The starting design is a 118-residue nanobody that sits against the strands and neighboring loops of a ferredoxin from a Candidatus Woesearchaeota archaeon.

Target sequence: MGKKYKIIYDKKGCIGGTICADVAPDFWKMEGDIATLTKPSAQKNEEYEELIIDEKDLQINIEAAEGCPVYVIKIIDLETGEQIVPKPR

Starting nanobody: QVQLQESGGGLVQAGGSLRLSCAASGYSISDDTVGWYRQAPGKEREFVAAILSLGGTHYADSVKGRFTISRDNAKNTVYLQMNSLKPEDTAVYYCAALDTSGPPTLYWGQGTQVTVSS

Predicted starting complex, target first:
Amino acid sequence: MGKKYKIIYDKKGCIGGTICADVAPDFWKMEGDIATLTKPSAQKNEEYEELIIDEKDLQINIEAAEGCPVYVIKIIDLETGEQIVPKPR
Amino acid sequence: QVQLQESGGGLVQAGGSLRLSCAASGYSISDDTVGWYRQAPGKEREFVAAILSLGGTHYADSVKGRFTISRDNAKNTVYLQMNSLKPEDTAVYYCAALDTSGPPTLYWGQGTQVTVSS
Repeated sequence: MGKKYKIIYDKKGCIGGTICADVAPDFWKMEGDIATLTKPSAQKNEEYEELIIDEKDLQINIEAAEGCPVYVIKIIDLETGEQIVPKPR
Repeated sequence: QVQLQESGGGLVQAGGSLRLSCAASGYSISDDTVGWYRQAPGKEREFVAAILSLGGTHYADSVKGRFTISRDNAKNTVYLQMNSLKPEDTAVYYCAALDTSGPPTLYWGQGTQVTVSS
């Protein structure tokens, strides 16, 4: 039931890796040299993309985010404000 | 000092409407994701609706088609229009704003009571 998370994707930091589209093809695709979110509810501008996901989709998107070499994907718990990805070092 | 202030709650008959407001002071919420949550006695707090910084909206299945979230950046306020209210919508409604301009910070309002009588 009901926990929501926010994905924030910084397109300006993307260096052209394909790992997120390989790991989570239901959520990510390659559009030219950069990844983009596939879901119709995703909101996008020239600098970033954002999407709200349900808890069932959290783990696969954590894996996609952690596969990105420059860590341009953040995932934040919308009820607590906790940044799930990247975790504090 | 940052504050979120909910208003617009009250007692309404089933089938009626209320408009909740979440007004921010001390900072601008125009770039935030803002959500509405509700909690009925003896139940866990549940997600109701959210508006993303770029304007997209999301709703819990139980309120789709009846509730509408909107944002008025000139007034630094987010609204929840609640139509076709049911007794099961009775709860304290909270707004929350997620500021991600730096490290994520989540601000909560104090809540406003909505009571729907049959």

Every structure and outcome here is computed, not measured. Numbering runs sequentially along each chain, with no antibody scheme.

The nanobody's CDR2 loop lies across target residues 43 to 52, while CDR3 reaches the target's Ile8, Ile76 and residues 79 to 83. From CDR1, Thr33 hydrogen-bonds to target Lys6. The framework joins in, with Arg45 forming a salt bridge to target Glu79. Each candidate mutates the reference, the best design so far, and is compared with it.

Q: What does L98M do, where CDR3's Leu98 rests against target Ile76?

A: It is strongly disfavored by the calculation, and no reliable pose emerges. Methionine is also hydrophobic, so the site may depend on leucine's shorter, branched shape.

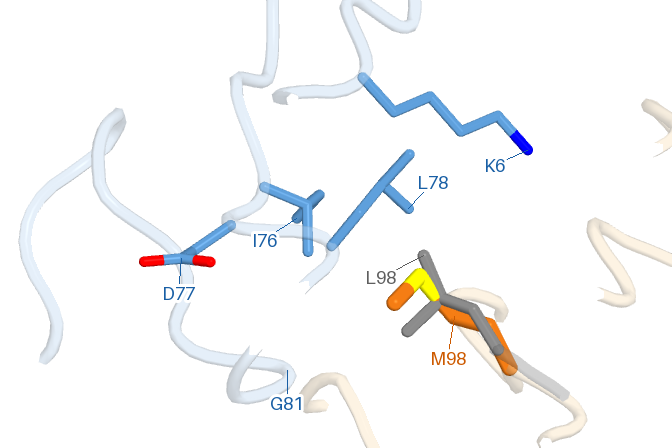
L98M near target Ile76 and Leu78, with the old side chain gray, the new one orange and target residues blue. Throughout, dashed lines are the polar contacts of just the one model drawn; the description keeps to bonds found in a majority of the models.

Q: CDR2's Leu54 nestles among target Gln43, Lys44, Asn45, Tyr48 and Glu50, and its backbone hydrogen-bonds to Glu50. How does L54Y fare?

A: It scores far below the reference, with no dependable placement on the target. The aromatic ring may be too bulky for this niche.

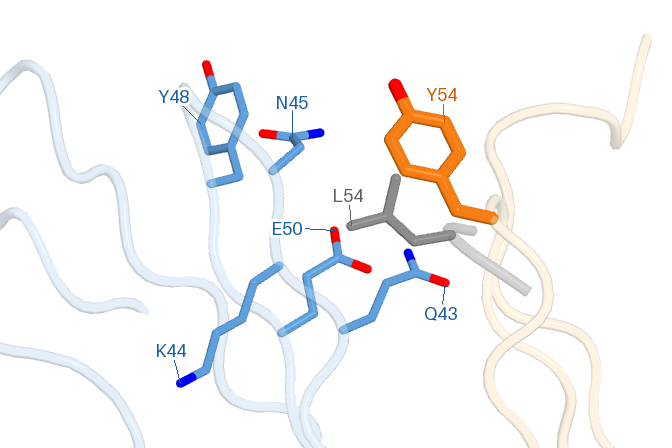
L54Y beside target Gln43, Asn45, Tyr48 and Glu50.

Q: What about S53K with T100D? CDR2's Ser53 hydrogen-bonds to target Tyr48 and Glu50, and CDR3's Thr100 touches target Ile8.

A: The pair is favored and becomes the reference. Asp100 forms a salt bridge with target Lys6, and the backbones of Asp100 and Gly102 hydrogen-bond to target Lys74. Lys53 gives up serine's side-chain bonds but leans on Tyr48 and keeps the backbone bond to Glu50. The binder's Leu52 also reaches target Gln43. The new CDR3 links plausibly outweigh placing Lys53 near the equally positive Lys6, though neither mutation is tested alone.

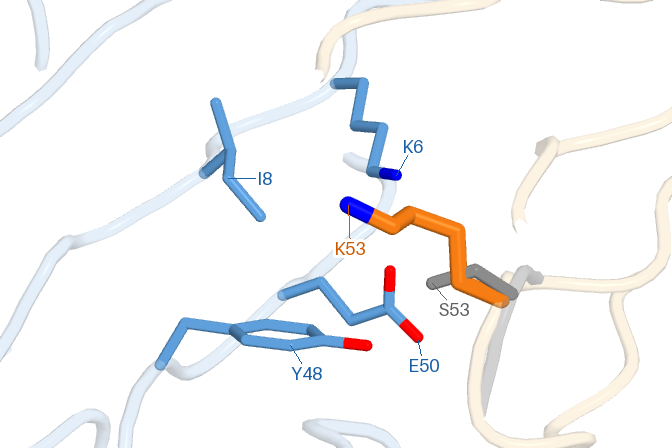
S53K near target Lys6, Tyr48 and Glu50.

Q: How do L54D, G56V and D100E work together? Leu54 fills its niche, CDR2's Gly56 makes a backbone bond to target Gln43, and Asp100 pairs with target Lys6.

A: The calculation heavily disfavors them and cannot settle on a pose. Aspartate near target Glu50, crowding at position 56 or a longer acid at position 100 could each contribute.

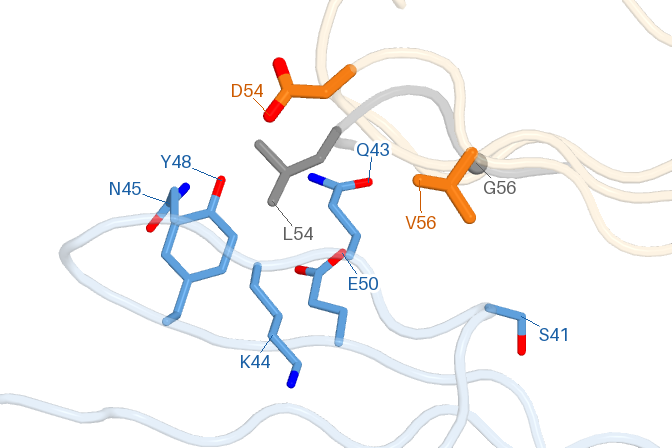
L54D and G56V beside target Gln43, Asn45 and Glu50.

Q: CDR3's Leu106 lies along target Glu79, Thr80 and Gly81. What happens with L106I?

A: It scores about level with the reference, which stays. Isoleucine covers the same stretch, and framework Phe47 picks up target Leu78. This loop seems indifferent to where the side chain branches.

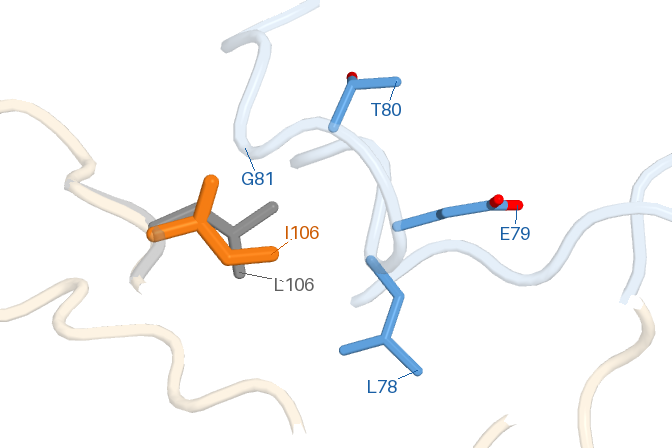
L106I against target Glu79, Thr80 and Gly81.

Q: What comes of K53Y, L54E and L106T? Lys53 leans on target Tyr48, Leu54 sits in its niche, and Leu106 lines the target's Glu79 loop.

A: This candidate scores far below the reference and has no trustworthy pose. Glutamate at position 54 might repel target Glu50, but the mutations cannot be judged separately.

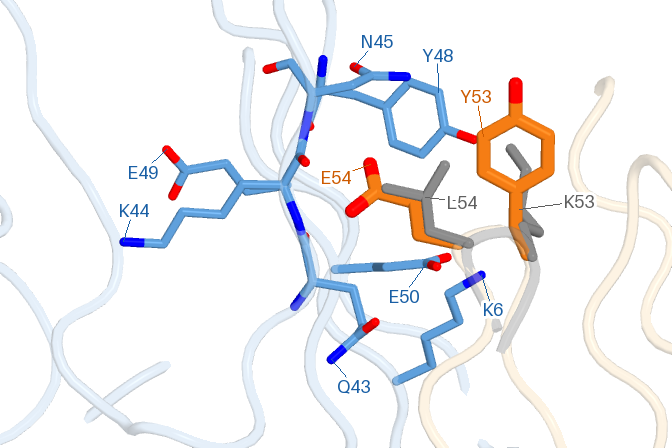
L54E and K53Y, overlaid on the earlier design's pose, near target Lys6, Tyr48 and Glu50.

Q: What does L54I do to the niche where Leu54 meets target residues 43 to 45, Tyr48 and Glu50?

A: It is disfavored. Ile54 keeps the other contacts but loses Tyr48. Elsewhere, framework Tyr37 no longer rests on target Glu79, and Lys53 is no longer close to target Lys6. Branching next to the backbone probably fills this niche less well.

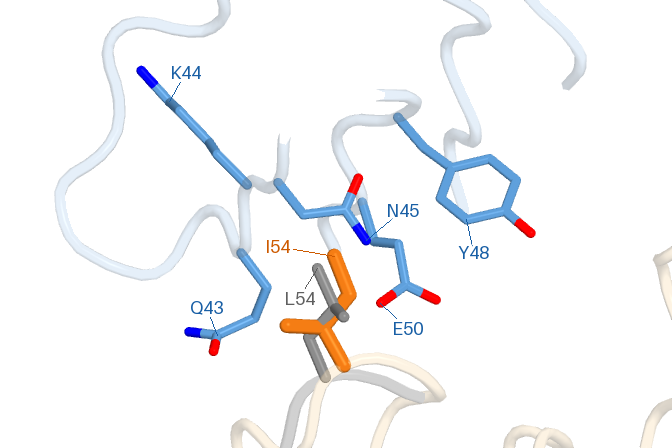
L54I among target Gln43, Asn45, Tyr48 and Glu50.

Q: How about L52Y, L98E and P104N? CDR2's Leu52 touches target Lys6, Gln43, Glu50 and Ile52. In CDR3, Leu98 and Pro104 share target Ile76, with Pro104 also meeting Gln83.

A: The calculation disfavors the trio by a wide margin, leaving the pose uncertain. Two polar replacements around Ile76 could spoil its packing, and tyrosine could crowd CDR2.

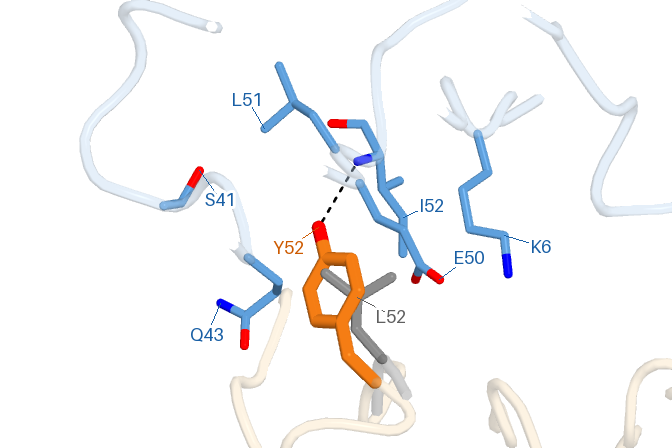
L52Y near target Lys6, Gln43, Glu50 and Ile52.

Q: And L98E, P104F and L106A, which replace the CDR3 side chains covering target Ile76, Gln83 and the Glu79 loop?

A: They too score far below the reference, with no reliable pose. L98E again puts a charge beside hydrophobic Ile76, though the larger residue at 104 and the smaller one at 106 may also matter.

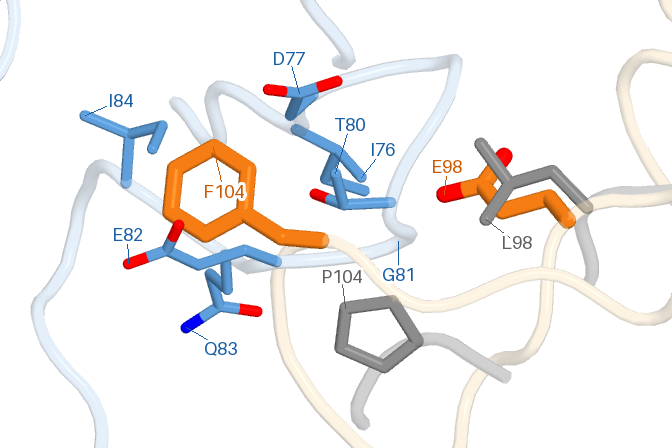
P104F and L98E, laid onto the earlier design's pose, near target Ile76 and Gln83.

Q: CDR2's His58 rests on target Ile52. What does H58N bring?

A: It scores above the reference and replaces it. Asn58 keeps the Ile52 contact and adds a hydrogen bond to target Lys4, while framework Tyr37 gains one to the backbone of target Glu79. The small amide appears well placed to accept a bond from lysine.

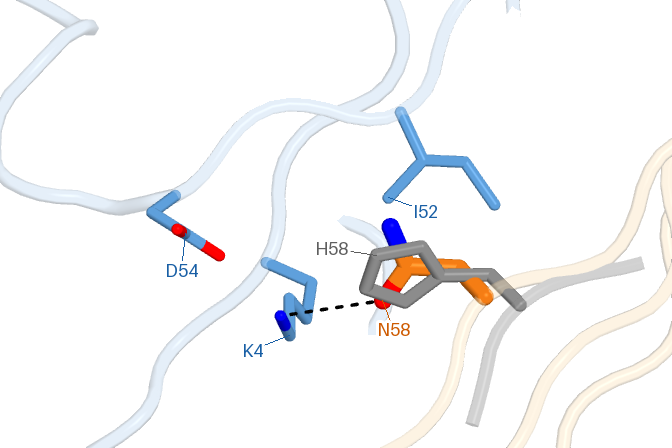
H58N beside target Lys4 and Ile52.

Q: What happens with L52D, given that Leu52 spans target Lys6, Gln43, Glu50 and Ile52?

A: The calculation disfavors it. Of those partners, Asp52 keeps only Glu50, which shares its negative charge. Leu54 loses target Asn45, and Gly56 loses its bond to target Gln43. Repulsion and lost packing probably outweigh the contacts gained elsewhere, such as Thr33 with target Leu78.

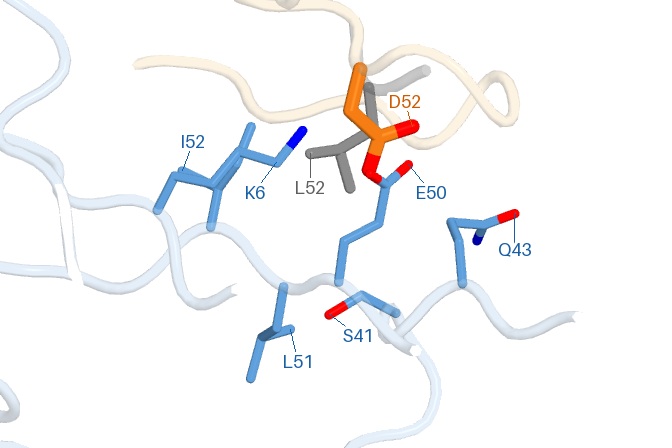
L52D near target Lys6, Glu50 and Ile52.

Q: How do L52N, L54K and L98D fare, replacing the leucines on target Ile52, in the Tyr48 niche and on Ile76?

A: They score far below the reference, and no convincing complex forms in the prediction. Losing so much hydrophobic packing at once is a likely cause.

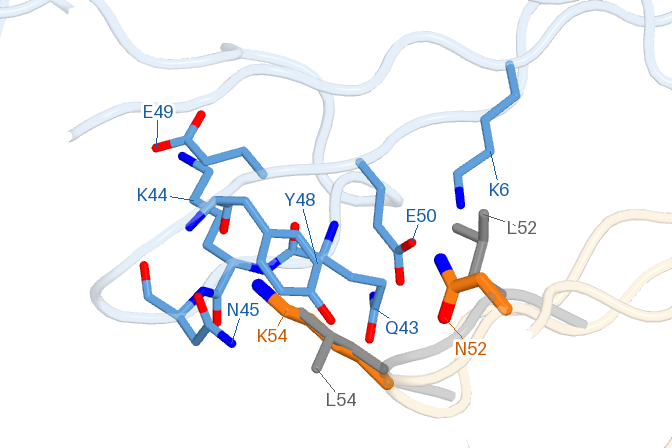
L52N and L54K, superimposed on the earlier design's pose, near target Gln43, Tyr48 and Glu50.

Q: What about D32L, S101K and L106I? CDR1's Asp32 and CDR3's Ser101 have no consistent target partner, while Leu106 lines the target's Glu79 loop.

A: This candidate is favored, and all three mutations carry forward. Leu32 still has no regular partner, Lys101 only grazes target Lys74, and Ile106 keeps leucine's contacts. Thr33 settles against target Lys6 and Phe47 against target Leu78, while Asp100 comes near the like-charged target Glu50. L106I alone made little difference earlier, and these contacts do not clearly explain the gain.

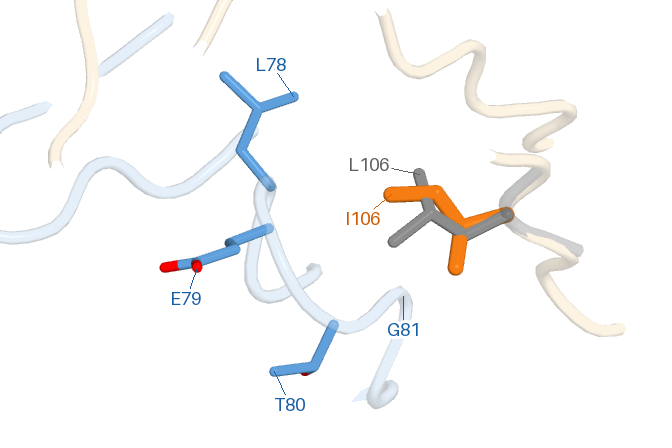
L106I along target residues Leu78 to Gly81.

Q: What do L54M, G56D and Y59F do in CDR2? Leu54 occupies its niche, Gly56 bonds to target Gln43, and Tyr59 brushes target Lys4.

A: Together they score below the reference. Met54 retains leucine's contacts, and Phe59 still brushes Lys4. Asp56 touches Gln43 without the backbone bond, and Leu52 loses Gln43. A poorer grip on that glutamine may be responsible, though no mutation is isolated.

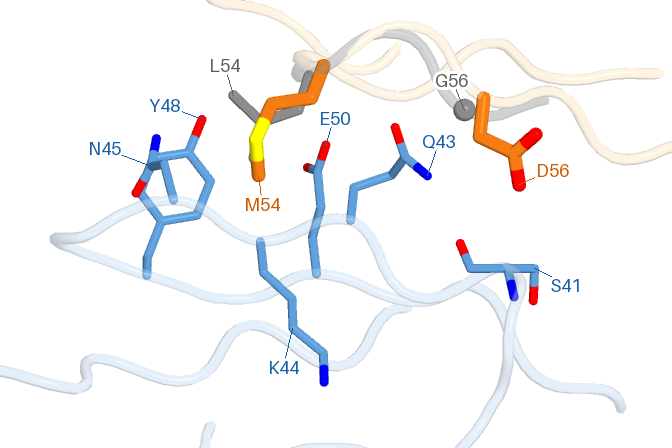
L54M and G56D beside target Gln43, Tyr48 and Glu50.

Q: How does L52V with Y59V compare? Leu52 spans target Lys6, Gln43, Glu50 and Ile52, and Tyr59 has only its faint touch on target Lys4.

A: The pair is neither favored nor disfavored, so the reference stays. Val52 loses Lys6 but keeps the rest, and Val59 has no lasting contact. A smaller hydrophobic residue seems adequate at position 52.

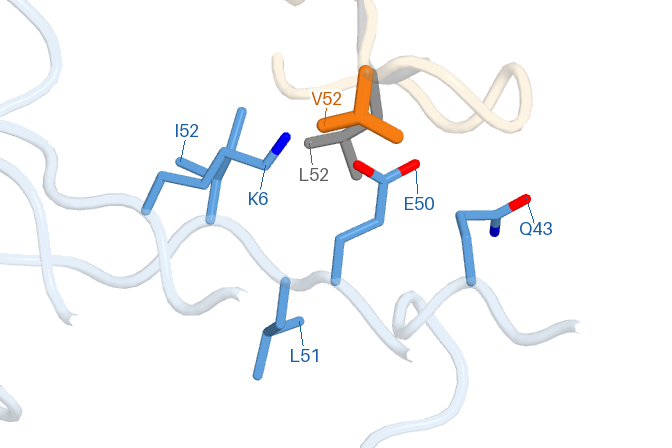
L52V near target Gln43, Glu50 and Ile52.

Q: What if K53S, D100T and I106L restore the starting residues? Lys53 rests on target Tyr48 and Glu50, Asp100 links to target Lys6 and Lys74, and Ile106 lines the Glu79 loop.

A: The reversal is disfavored. Ser53 regains its hydrogen bonds, and Leu106 misses Glu79. Thr100 touches target Ile76 and hydrogen-bonds to Lys6, but the salt bridge and CDR3's backbone bonds to Lys74 disappear. This fits the idea that those links help, without separating the mutations.

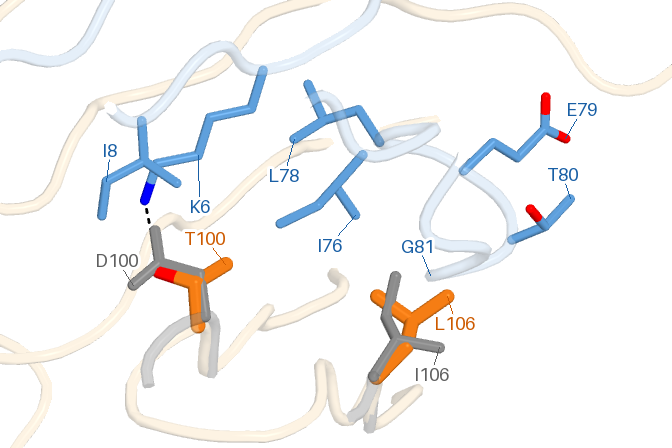
D100T and I106L near target Lys6, Ile76 and Thr80.

Q: What does I106T do, where Ile106 lies against target Glu79, Thr80 and Gly81?

A: It scores roughly even with the reference and is not kept. Thr106 trades that packing for a hydrogen bond to the backbone of Gly81. Leu98 gains contact with target Leu78, while Tyr37 loses its bond to that residue's backbone. The gains and losses appear to cancel.

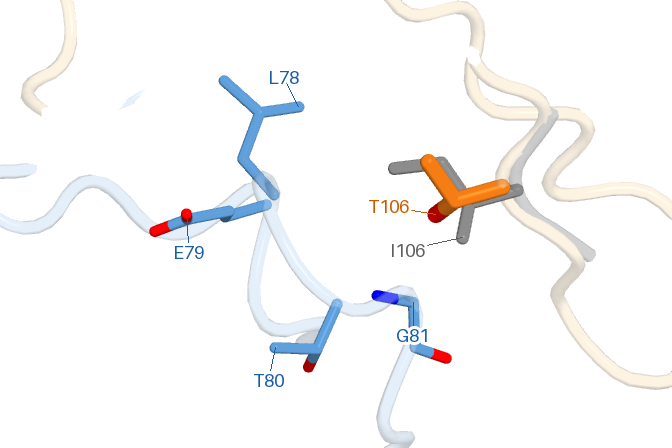
I106T beside target Glu79, Thr80 and Gly81.

The best design overall carries D32L, S53K, H58N, T100D, S101K and L106I. It scores far above the start, with a confidently predicted interface.

Final nanobody: QVQLQESGGGLVQAGGSLRLSCAASGYSISDLTVGWYRQAPGKEREFVAAILKLGGTNYADSVKGRFTISRDNAKNTVYLQMNSLKPEDTAVYYCAALDDKGPPTIYWGQGTQVTVSS

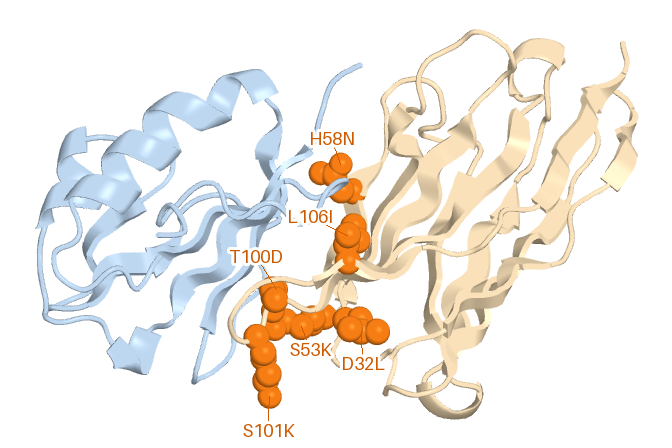
The final complex, with the target pale blue, the binder pale orange and side chains that differ from the start as orange spheres.

Against this target, the predictions favor a hydrophobic center with polar partners for the surrounding lysines. The center wants leucine at binder position 54 in the Tyr48 niche, leucine at 98 on target Ile76, and leucine or valine at 52 on target Ile52. Around it, they favor Asn58 for target Lys4 and, introduced together, Lys53 on Tyr48 and Asp100 for Lys6. Leu32 and Lys101 belong to a favored combination, but their role is unclear.

The best design also retains Gly56 at target Gln43, Pro104 on Ile76, and framework Tyr37, Arg45 and Trp108 around Glu79. Position 106 is forgiving, accepting leucine, isoleucine or threonine. The predictions argue against an acid at 52 beside target Glu50, and against replacing Leu54 or Leu98, where even similar hydrophobic residues are disfavored.